Designing an antibody Fv against N-(5'-phosphoribosyl)anthranilate isomerase

The target is bacterial N-(5'-phosphoribosyl)anthranilate isomerase, an enzyme of tryptophan biosynthesis.

Target sequence: MVQVKICGITRMADAEKAVELGANALGFIFAKSPRRITPEKAKEITQRISPFVKTVGVFVNEASSTIKEIVHFCGLDLIQLHGNETVSDCAELGARVIKAFRVKGEETLSRIAPYKGHVRAILLDTYQKGVDGGTGKTFDWRLACQAKACGIPMVLSGGLNPGNVQEALNKVTPSAIDISSGVEERPGIKDHELIRLFMGKVRDFAGPSK

Starting Fv: VH: DVQLQESGPSLVKPSQTLSLTCSVTGDSVENMDGSWIRKFPGNRLEYMGFVYYDGYVIYNPSLKSRISITRDTSKNQYYLDLNSVTTEDTATYYCANFLNGYWGQGTLVTVSA VL: DIVLTQSPATLSVTPGNSVSLSCRASQSVDIRLHWYQQKSHESPRLLIKYTFLRLSGIPSRFSGSGSGTDFTLSINSVETEDFGMYFCQQNYQEPDTFGGGTKLEIK

Co-folded model of the target and the binder:
Amino acid sequence: MVQVKICGITRMADAEKAVELGANALGFIFAKSPRRITPEKAKEITQRISPFVKTVGVFVNEASSTIKEIVHFCGLDLIQLHGNETVSDCAELGARVIKAFRVKGEETLSRIAPYKGHVRAILLDTYQKGVDGGTGKTFDWRLACQAKACGIPMVLSGGLNPGNVQEALNKVTPSAIDISSGVEERPGIKDHELIRLFMGKVRDFAGPSK
Amino acid sequence: DVQLQESGPSLVKPSQTLSLTCSVTGDSVENMDGSWIRKFPGNRLEYMGFVYYDGYVIYNPSLKSRISITRDTSKNQYYLDLNSVTTEDTATYYCANFLNGYWGQGTLVTVSA
Amino acid sequence: DIVLTQSPATLSVTPGNSVSLSCRASQSVDIRLHWYQQKSHESPRLLIKYTFLRLSGIPSRFSGSGSGTDFTLSINSVETEDFGMYFCQQNYQEPDTFGGGTKLEIK
């Protein structure tokens, strides 16, 4: 079964429901976003949820020292860098880094290979001009398939929802998926029935054809 | 269970501000989200705005210049102010947490000289 | 703004028969289409959210289907309590919008 990260957690009730319904990881956004959470509120959540669920801090072009302080304060397991962070920026933060790329087209793919050996995984998200993620739109998943050739573990993100996730799993066969707006009533508010539906679609997926 | 109840004047004169209160029981406004919707004569529904559990507000752009939505967490209430009303603002006003299925009873507000 | 067009405007049905109500969006709203019932002098009542998720307490004779731009609310074996107005609503793109409604009335 593919691993699932639910991102943009802003309140305890949403975190608890996501864990109850089988999410493998929760994402907390510390950058400008309608889904932003304070380090204090994130810490309250991370201290109370199951220790077997990974906690991921999401940052956009943030200083390494600030990232390290927030990670330590909240007790975060992983760091997701969702801006223009370089290979050197990733290497400085160590082995817990997921580097996200907003896929515009094939030109985005050429920028991935140098990150091999310097990140734990890459995350592929949809590009939309002037927006830093969470658009609800998908990108051409053939590009995600091409990105697998880089040999870096890949998290598929960008516009996933209960209606399209099984197609995405069939076409891309990622080791993990990431969802945010696709299970929200509004930005920053998870709809618990959408989470239930999404997790059910993932669980019922029979796997791709050989 | 969550219950919502609208209150305020039933008659407002043109050019004045329409002010309504939504009283919430069964949960804290800090744990839920709120919205205001109105129904015009002729059965047309219009979404007016949305207030997040943390107090952030999104307005329908068509009303943005004259609408204000606020809350008081200590009183567990939402508020609607609509400035510079005209007879075209005559409608039944609802407060709701509408994708969780909780709606107030609605209050008819008539704008008339 | 996303325009939701409901048809027919009025639907007459004999209790016990089944009906389908249509909602068409001016652009894709994915699955973010919701259905409400409103009887005279009552508040709107959410029946189905996200196209097909029936709320607790809503009779199983109500079901929803569709995606993208074309959506249907189906009522299997209409009962006398089902007569009233039905509205669709989208929350895919701000501002949220409602359809103009379908009146379900006794034939």

The site consists mostly of loops, including Ser181 to Asp191 and stretches around Arg11, Pro34, Gly136 and Asn161, with Leu194 and Leu197 on a helix. All structures and binding effects here are model predictions, and experiments might show otherwise.

HC and LC mark the binder's heavy and light chains; residues without a prefix belong to the target. Numbering is sequential along each chain. Each mutant is made from and compared with the reference, the best design so far.

1. What does HC Y52V + LC Y50I do? Result: The pair is predicted to be damaging. In the reference, HC Tyr52 in CDR-H2 rests against Arg186 and Ile189 and hydrogen-bonds to the Pro187 backbone, while LC Tyr50 in CDR-L2 bonds to Asp191 and touches Leu194. Valine and isoleucine offer neither ring nor hydroxyl, which may explain why the mutant cannot be placed reliably.

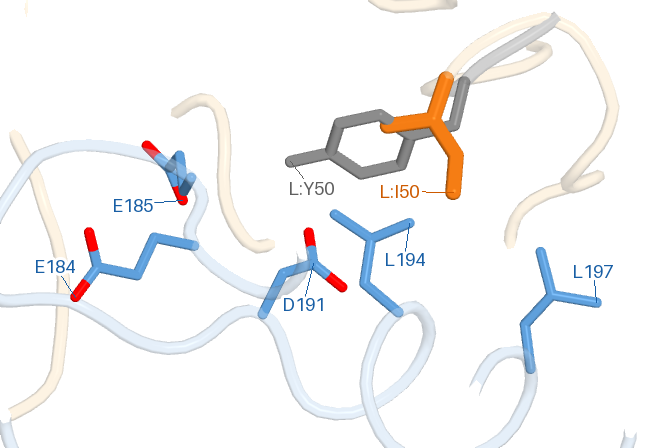
LC Y50I laid onto the reference pose near Asp191 and Leu194, with the old side chain gray, the new one orange and target residues blue. These views use one predicted model apiece and draw its polar contacts as dashes; the text counts only contacts that most of the models share.

2. How does HC Y52T + LC R32H fare? Result: It is predicted to be severely damaging. LC Arg32 in CDR-L1 hydrogen-bonds to the backbone of Ser181 and Glu184. Histidine is shorter and mostly neutral, and threonine lacks the length of HC Tyr52, so both may fall short of their partners. The binding mode is uncertain.

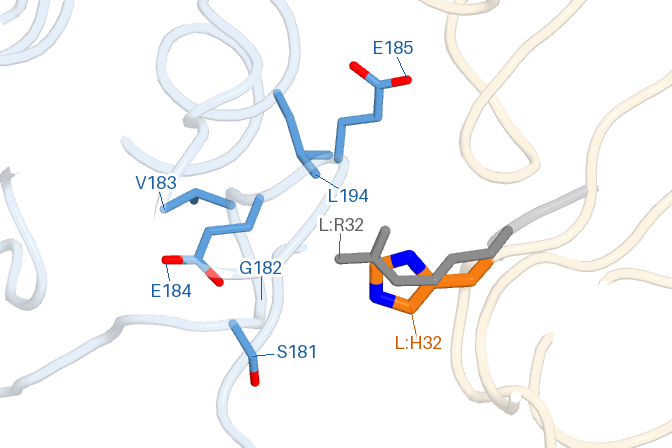
LC R32H beside Ser181, Glu184 and Glu185.

3. What follows from HC Y53S + LC Y50H? Result: Severe damage is predicted. HC Tyr53 in CDR-H2 hydrogen-bonds to Thr10 and lies against Arg11 and Ile189. Serine keeps a hydroxyl without the reach, and histidine may not reproduce the bond from LC Tyr50 to Asp191. No dependable complex emerges to check either idea.

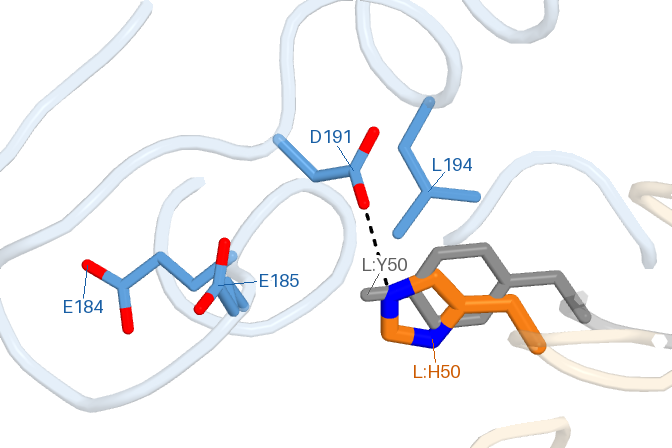
LC Y50H near Asp191 and Leu194.

4. What is the effect of HC F50H + LC D96R? Result: The edits are predicted to be highly damaging. Both positions face Arg186: HC Phe50 leans on it and on Ile189, and LC Asp96 in CDR-L3 forms a salt bridge with it. Reversing that charge plausibly brings repulsion, while histidine offers less nonpolar surface. The mutant's placement is unresolved.

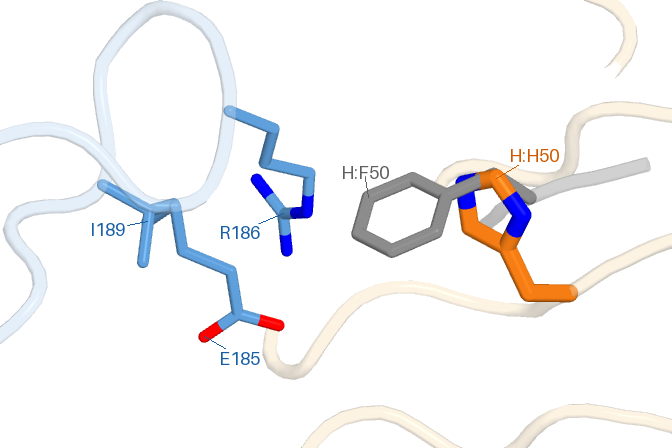
HC F50H beside Arg186 and Ile189.

5. What happens with HC N100R + LC R32K? Result: This mutant is predicted to be advantageous and becomes the reference. LC Lys32 keeps the bonds to Ser181 and Glu184, suggesting that a long cation suits these backbone carbonyls. HC Asn100 in CDR-H3 only grazes Glu185, and its replacement finds no lasting partner here. Elsewhere, HC Tyr47 gains a hydrogen bond to Arg186, HC Phe98 meets Glu185 and HC Leu99 meets Asp191. The edited residues' own contacts do not explain the gain.

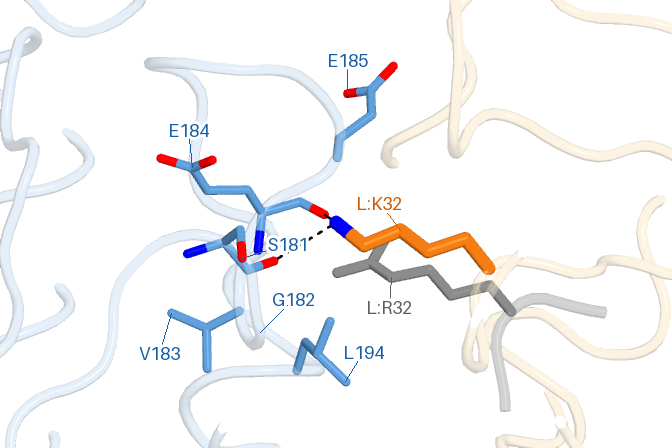
LC R32K beside Ser181, Glu184 and Glu185.

6. What does HC D33Y + LC D30E change? Result: The combination is predicted to be advantageous and is carried forward. HC Asp33 in CDR-H1 sits near the like-charged Glu185, whereas tyrosine lies against that residue and hydrogen-bonds to it, probably relieving repulsion. LC Asp30 in CDR-L1 merely brushes Gly136 and Asn161; the longer glutamate bonds to Asn161. Either edit could carry the benefit, which comes although the contacts gained in mutant 5 lapse.

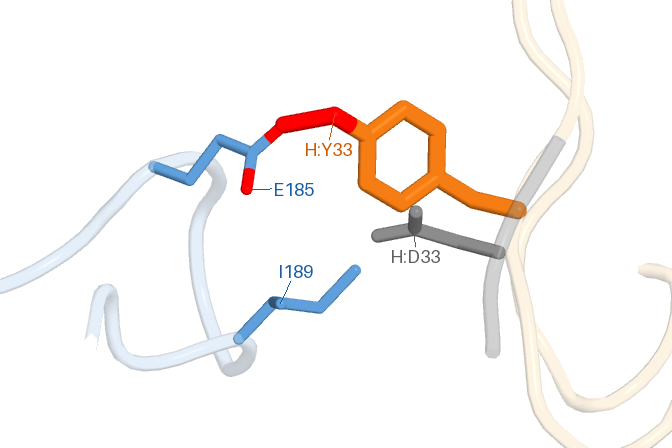
HC D33Y beside Glu185 and Ile189.

7. How does HC F98L + HC L99Q compare? Result: These CDR-H3 edits are predicted to be strongly damaging. HC Phe98 has only a faint contact with Arg186, which leucine loses, and HC Gln99 lies against Glu185 as HC Leu99 does. Such small contact changes leave the size of the setback unexplained.

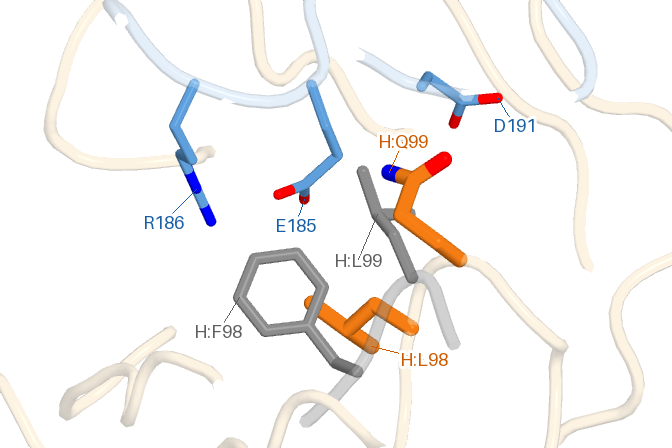
HC L99Q + HC F98L near Glu185, Arg186 and Asp191.

8. What comes of HC F50Y + LC Y92Q? Result: The prediction is heavily damaging. HC Tyr50 keeps Arg186 but loses Ile189, and LC Gln92 in CDR-L3 gives up the tyrosine's light touch on Gly136 and Lys137. The Fv also shifts on the target, perhaps because the added hydroxyl fits poorly, though neither edit is tested alone.

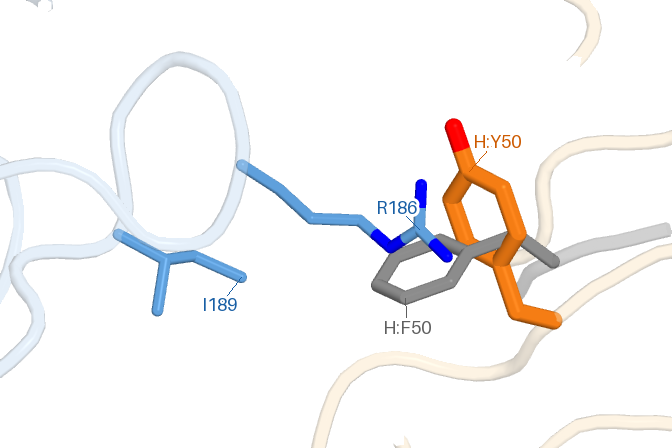
HC F50Y beside Arg186 and Ile189.

9. What does HC L99P + HC R100H do? Result: It is predicted to be very damaging. In the current reference, HC Arg100 forms a salt bridge with Glu185, despite lying near the like-charged Arg11. Histidine loses that bridge. HC Pro99 still touches Glu185 but may distort CDR-H3, and HC Phe50 parts from Ile189.

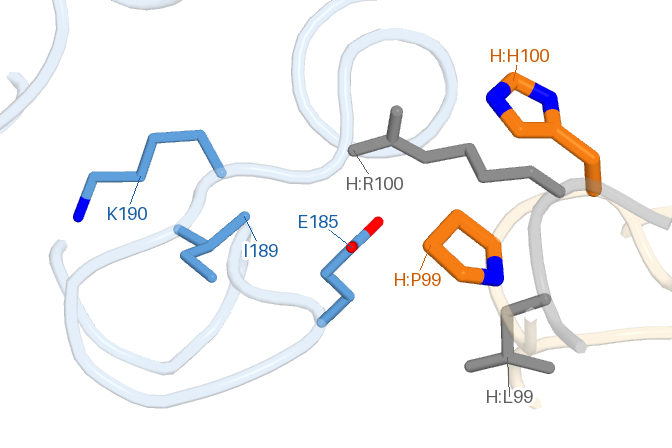
HC R100H + HC L99P near Glu185, Ile189 and Lys190.

10. How does LC E30G + LC Y92K perform? Result: Major damage is predicted. Glycine removes the hydrogen bond from LC Glu30 to Asn161. LC Lys92 just skims Thr135, replacing the tyrosine's slight contact with Gly136 and Lys137. The lost bond and a positive charge near Lys137 could both contribute.

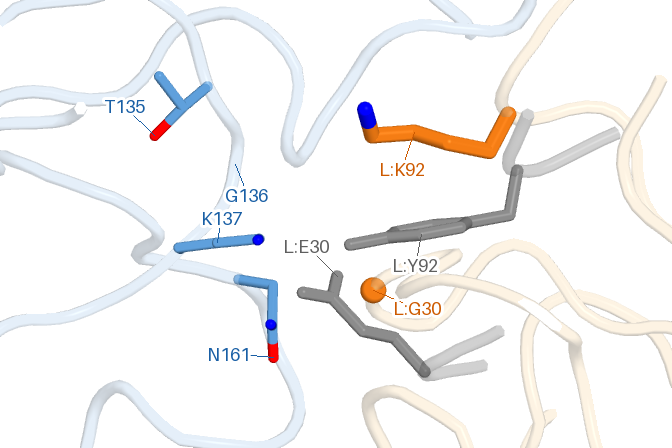
LC Y92K + LC E30G near Thr135, Gly136, Lys137 and Asn161.

11. What follows from HC Y53A + HC L99Y? Result: The pair is predicted to be severely damaging. Alanine removes the ring that HC Tyr53 sets against Arg11 and Ile189, and tyrosine may be too bulky where HC Leu99 meets Glu185. Both explanations are tentative, since the mutant has no trustworthy placement.

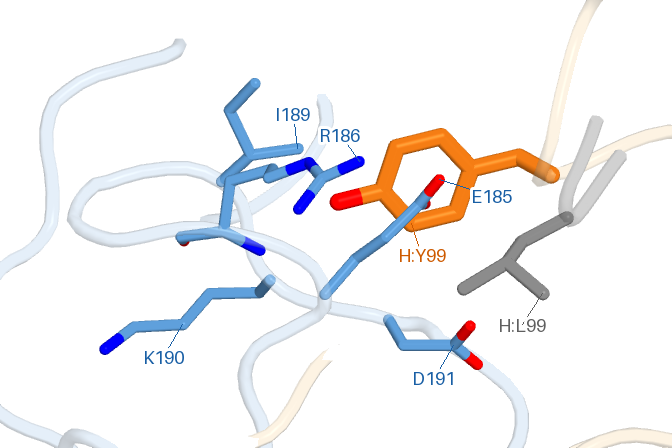
HC L99Y laid onto the reference pose near Glu185, Arg186 and Asp191.

12. What is the effect of HC Y52R + HC F98D? Result: The mutant is predicted to be advantageous and takes over as the reference. HC Tyr52 lies against Arg186 and Ile189; arginine keeps Ile189 and hydrogen-bonds to the backbone of Pro34 and Pro187, spanning two loops. HC Asp98 turns a faint contact with Arg186 into a salt bridge. HC Phe50 moves from Ile189 to Pro187, and HC Tyr56 meets Pro34. Both edits appear to suit their partners, but their shares are unknown.

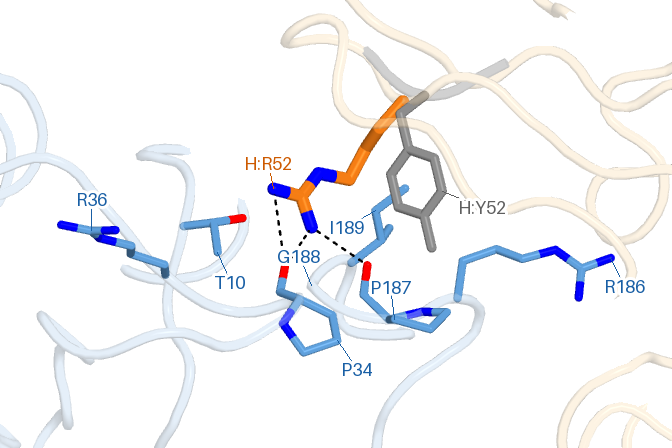
HC Y52R among Pro34, Arg186, Pro187 and Ile189.

13. What happens with HC R52Y + LC F52V? Result: This is predicted to be damaging. The restored HC Tyr52 bonds to the Pro187 backbone but misses Pro34, and HC Phe50, HC Tyr56 and HC Ile58 lose their contacts with these prolines. In CDR-L2, valine gives up the hydrophobic contact between LC Phe52 and Leu197, probably being too short.

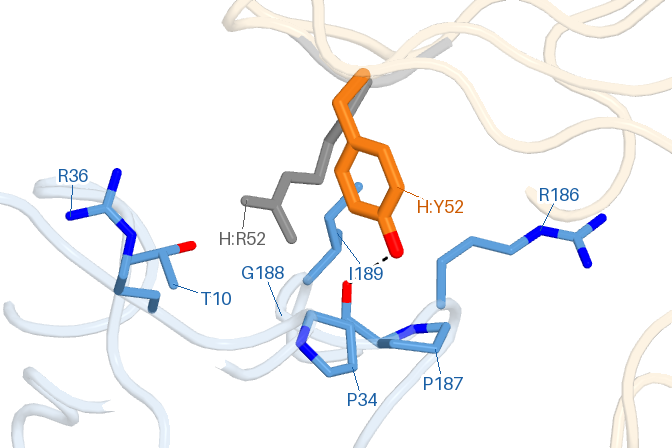
HC R52Y near Pro34, Pro187 and Ile189.

14. How does HC Y33W + HC Y53V fare? Result: The edits are predicted to be strongly damaging. HC Trp33 still covers Arg186 and Ile189 but loses the tyrosine's hydrogen bond to Glu185. HC Val53 drops the bonds to Thr10 and hardly reaches Arg11, while HC Arg52 lets go of Pro34. Hydrophobic surface alone seems a poor substitute for these tyrosines.

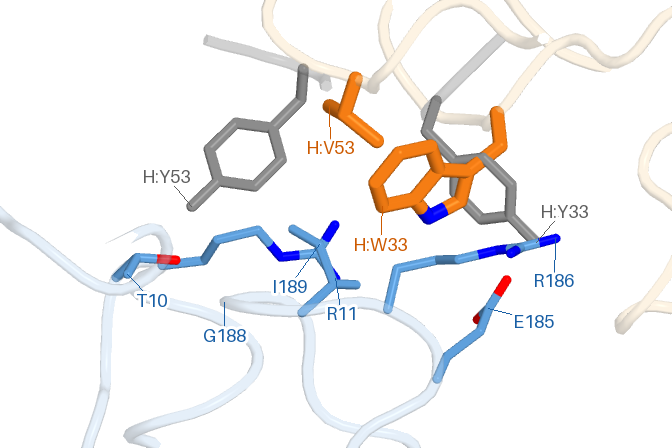
HC Y33W + HC Y53V near Thr10, Arg11, Glu185 and Ile189.

15. What does HC M32T + HC R52Y do? Result: Damage is predicted. HC position 32 in CDR-H1 stays clear of the target with either side chain. HC Tyr52 contacts Arg186, Pro187 and Ile189 but again misses Pro34, as does HC Tyr56, and HC Tyr53 loses its bond to the Thr10 backbone. With mutant 13, this suggests that arginine is preferable at HC 52, although an indirect effect of HC M32T remains possible.

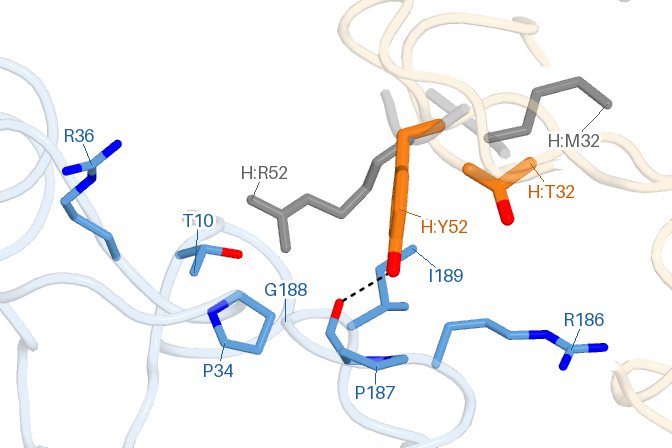
HC R52Y + HC M32T near Thr10, Pro34, Pro187 and Ile189.

The best design overall is mutant 12, carrying HC D33Y + HC Y52R + HC F98D + HC N100R + LC D30E + LC R32K. It is predicted to be highly advantageous relative to the start, with a confidently modelled interface.

Final Fv: VH: DVQLQESGPSLVKPSQTLSLTCSVTGDSVENMYGSWIRKFPGNRLEYMGFVRYDGYVIYNPSLKSRISITRDTSKNQYYLDLNSVTTEDTATYYCANDLRGYWGQGTLVTVSA VL: DIVLTQSPATLSVTPGNSVSLSCRASQSVEIKLHWYQQKSHESPRLLIKYTFLRLSGIPSRFSGSGSGTDFTLSINSVETEDFGMYFCQQNYQEPDTFGGGTKLEIK

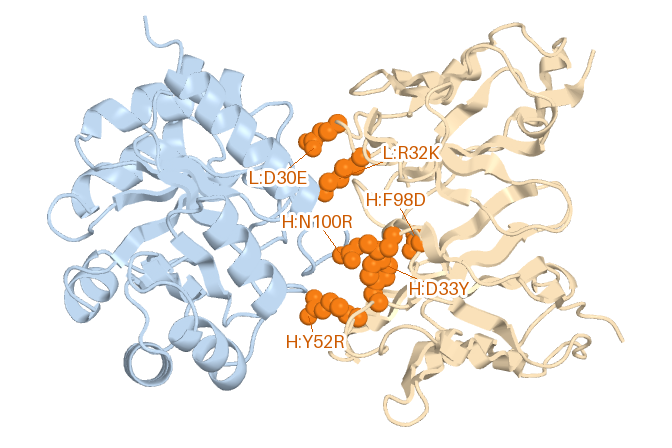
The final complex, with the target pale blue, the binder pale orange and side chains that differ from the start as orange spheres.

The predictions favor a binder that surrounds Glu185 and Arg186 with complementary side chains, though the paired edits leave individual contributions uncertain. Glu185 takes a hydrogen bond from HC Tyr33 and salt bridges from HC Arg100 and LC Lys49, which also pairs with Asp191. Arg186 takes acids at HC 98 and LC 96, with HC Tyr47, HC Phe50 and HC Leu99 alongside.

Exposed backbone appears to suit long, positive donors: HC Arg52 for Pro34 and Pro187, and LC Lys32 for Ser181 and Glu184. Tyrosines supply both surface and hydrogen bonds, HC Tyr53 at Thr10, LC Tyr50 at Asp191 and LC Tyr92 at Gly136. LC Glu30 reaches Asn161, and LC Phe52 covers Leu197.

The predictions argue against shrinking the interface tyrosines, putting an acid beside Glu185 at HC 33 or a cation against Arg186 at LC 96, and substituting histidine for the long cations. Every mutant that replaces HC Phe50 or HC Leu99 also fares much worse, so the modelled preference is to keep both.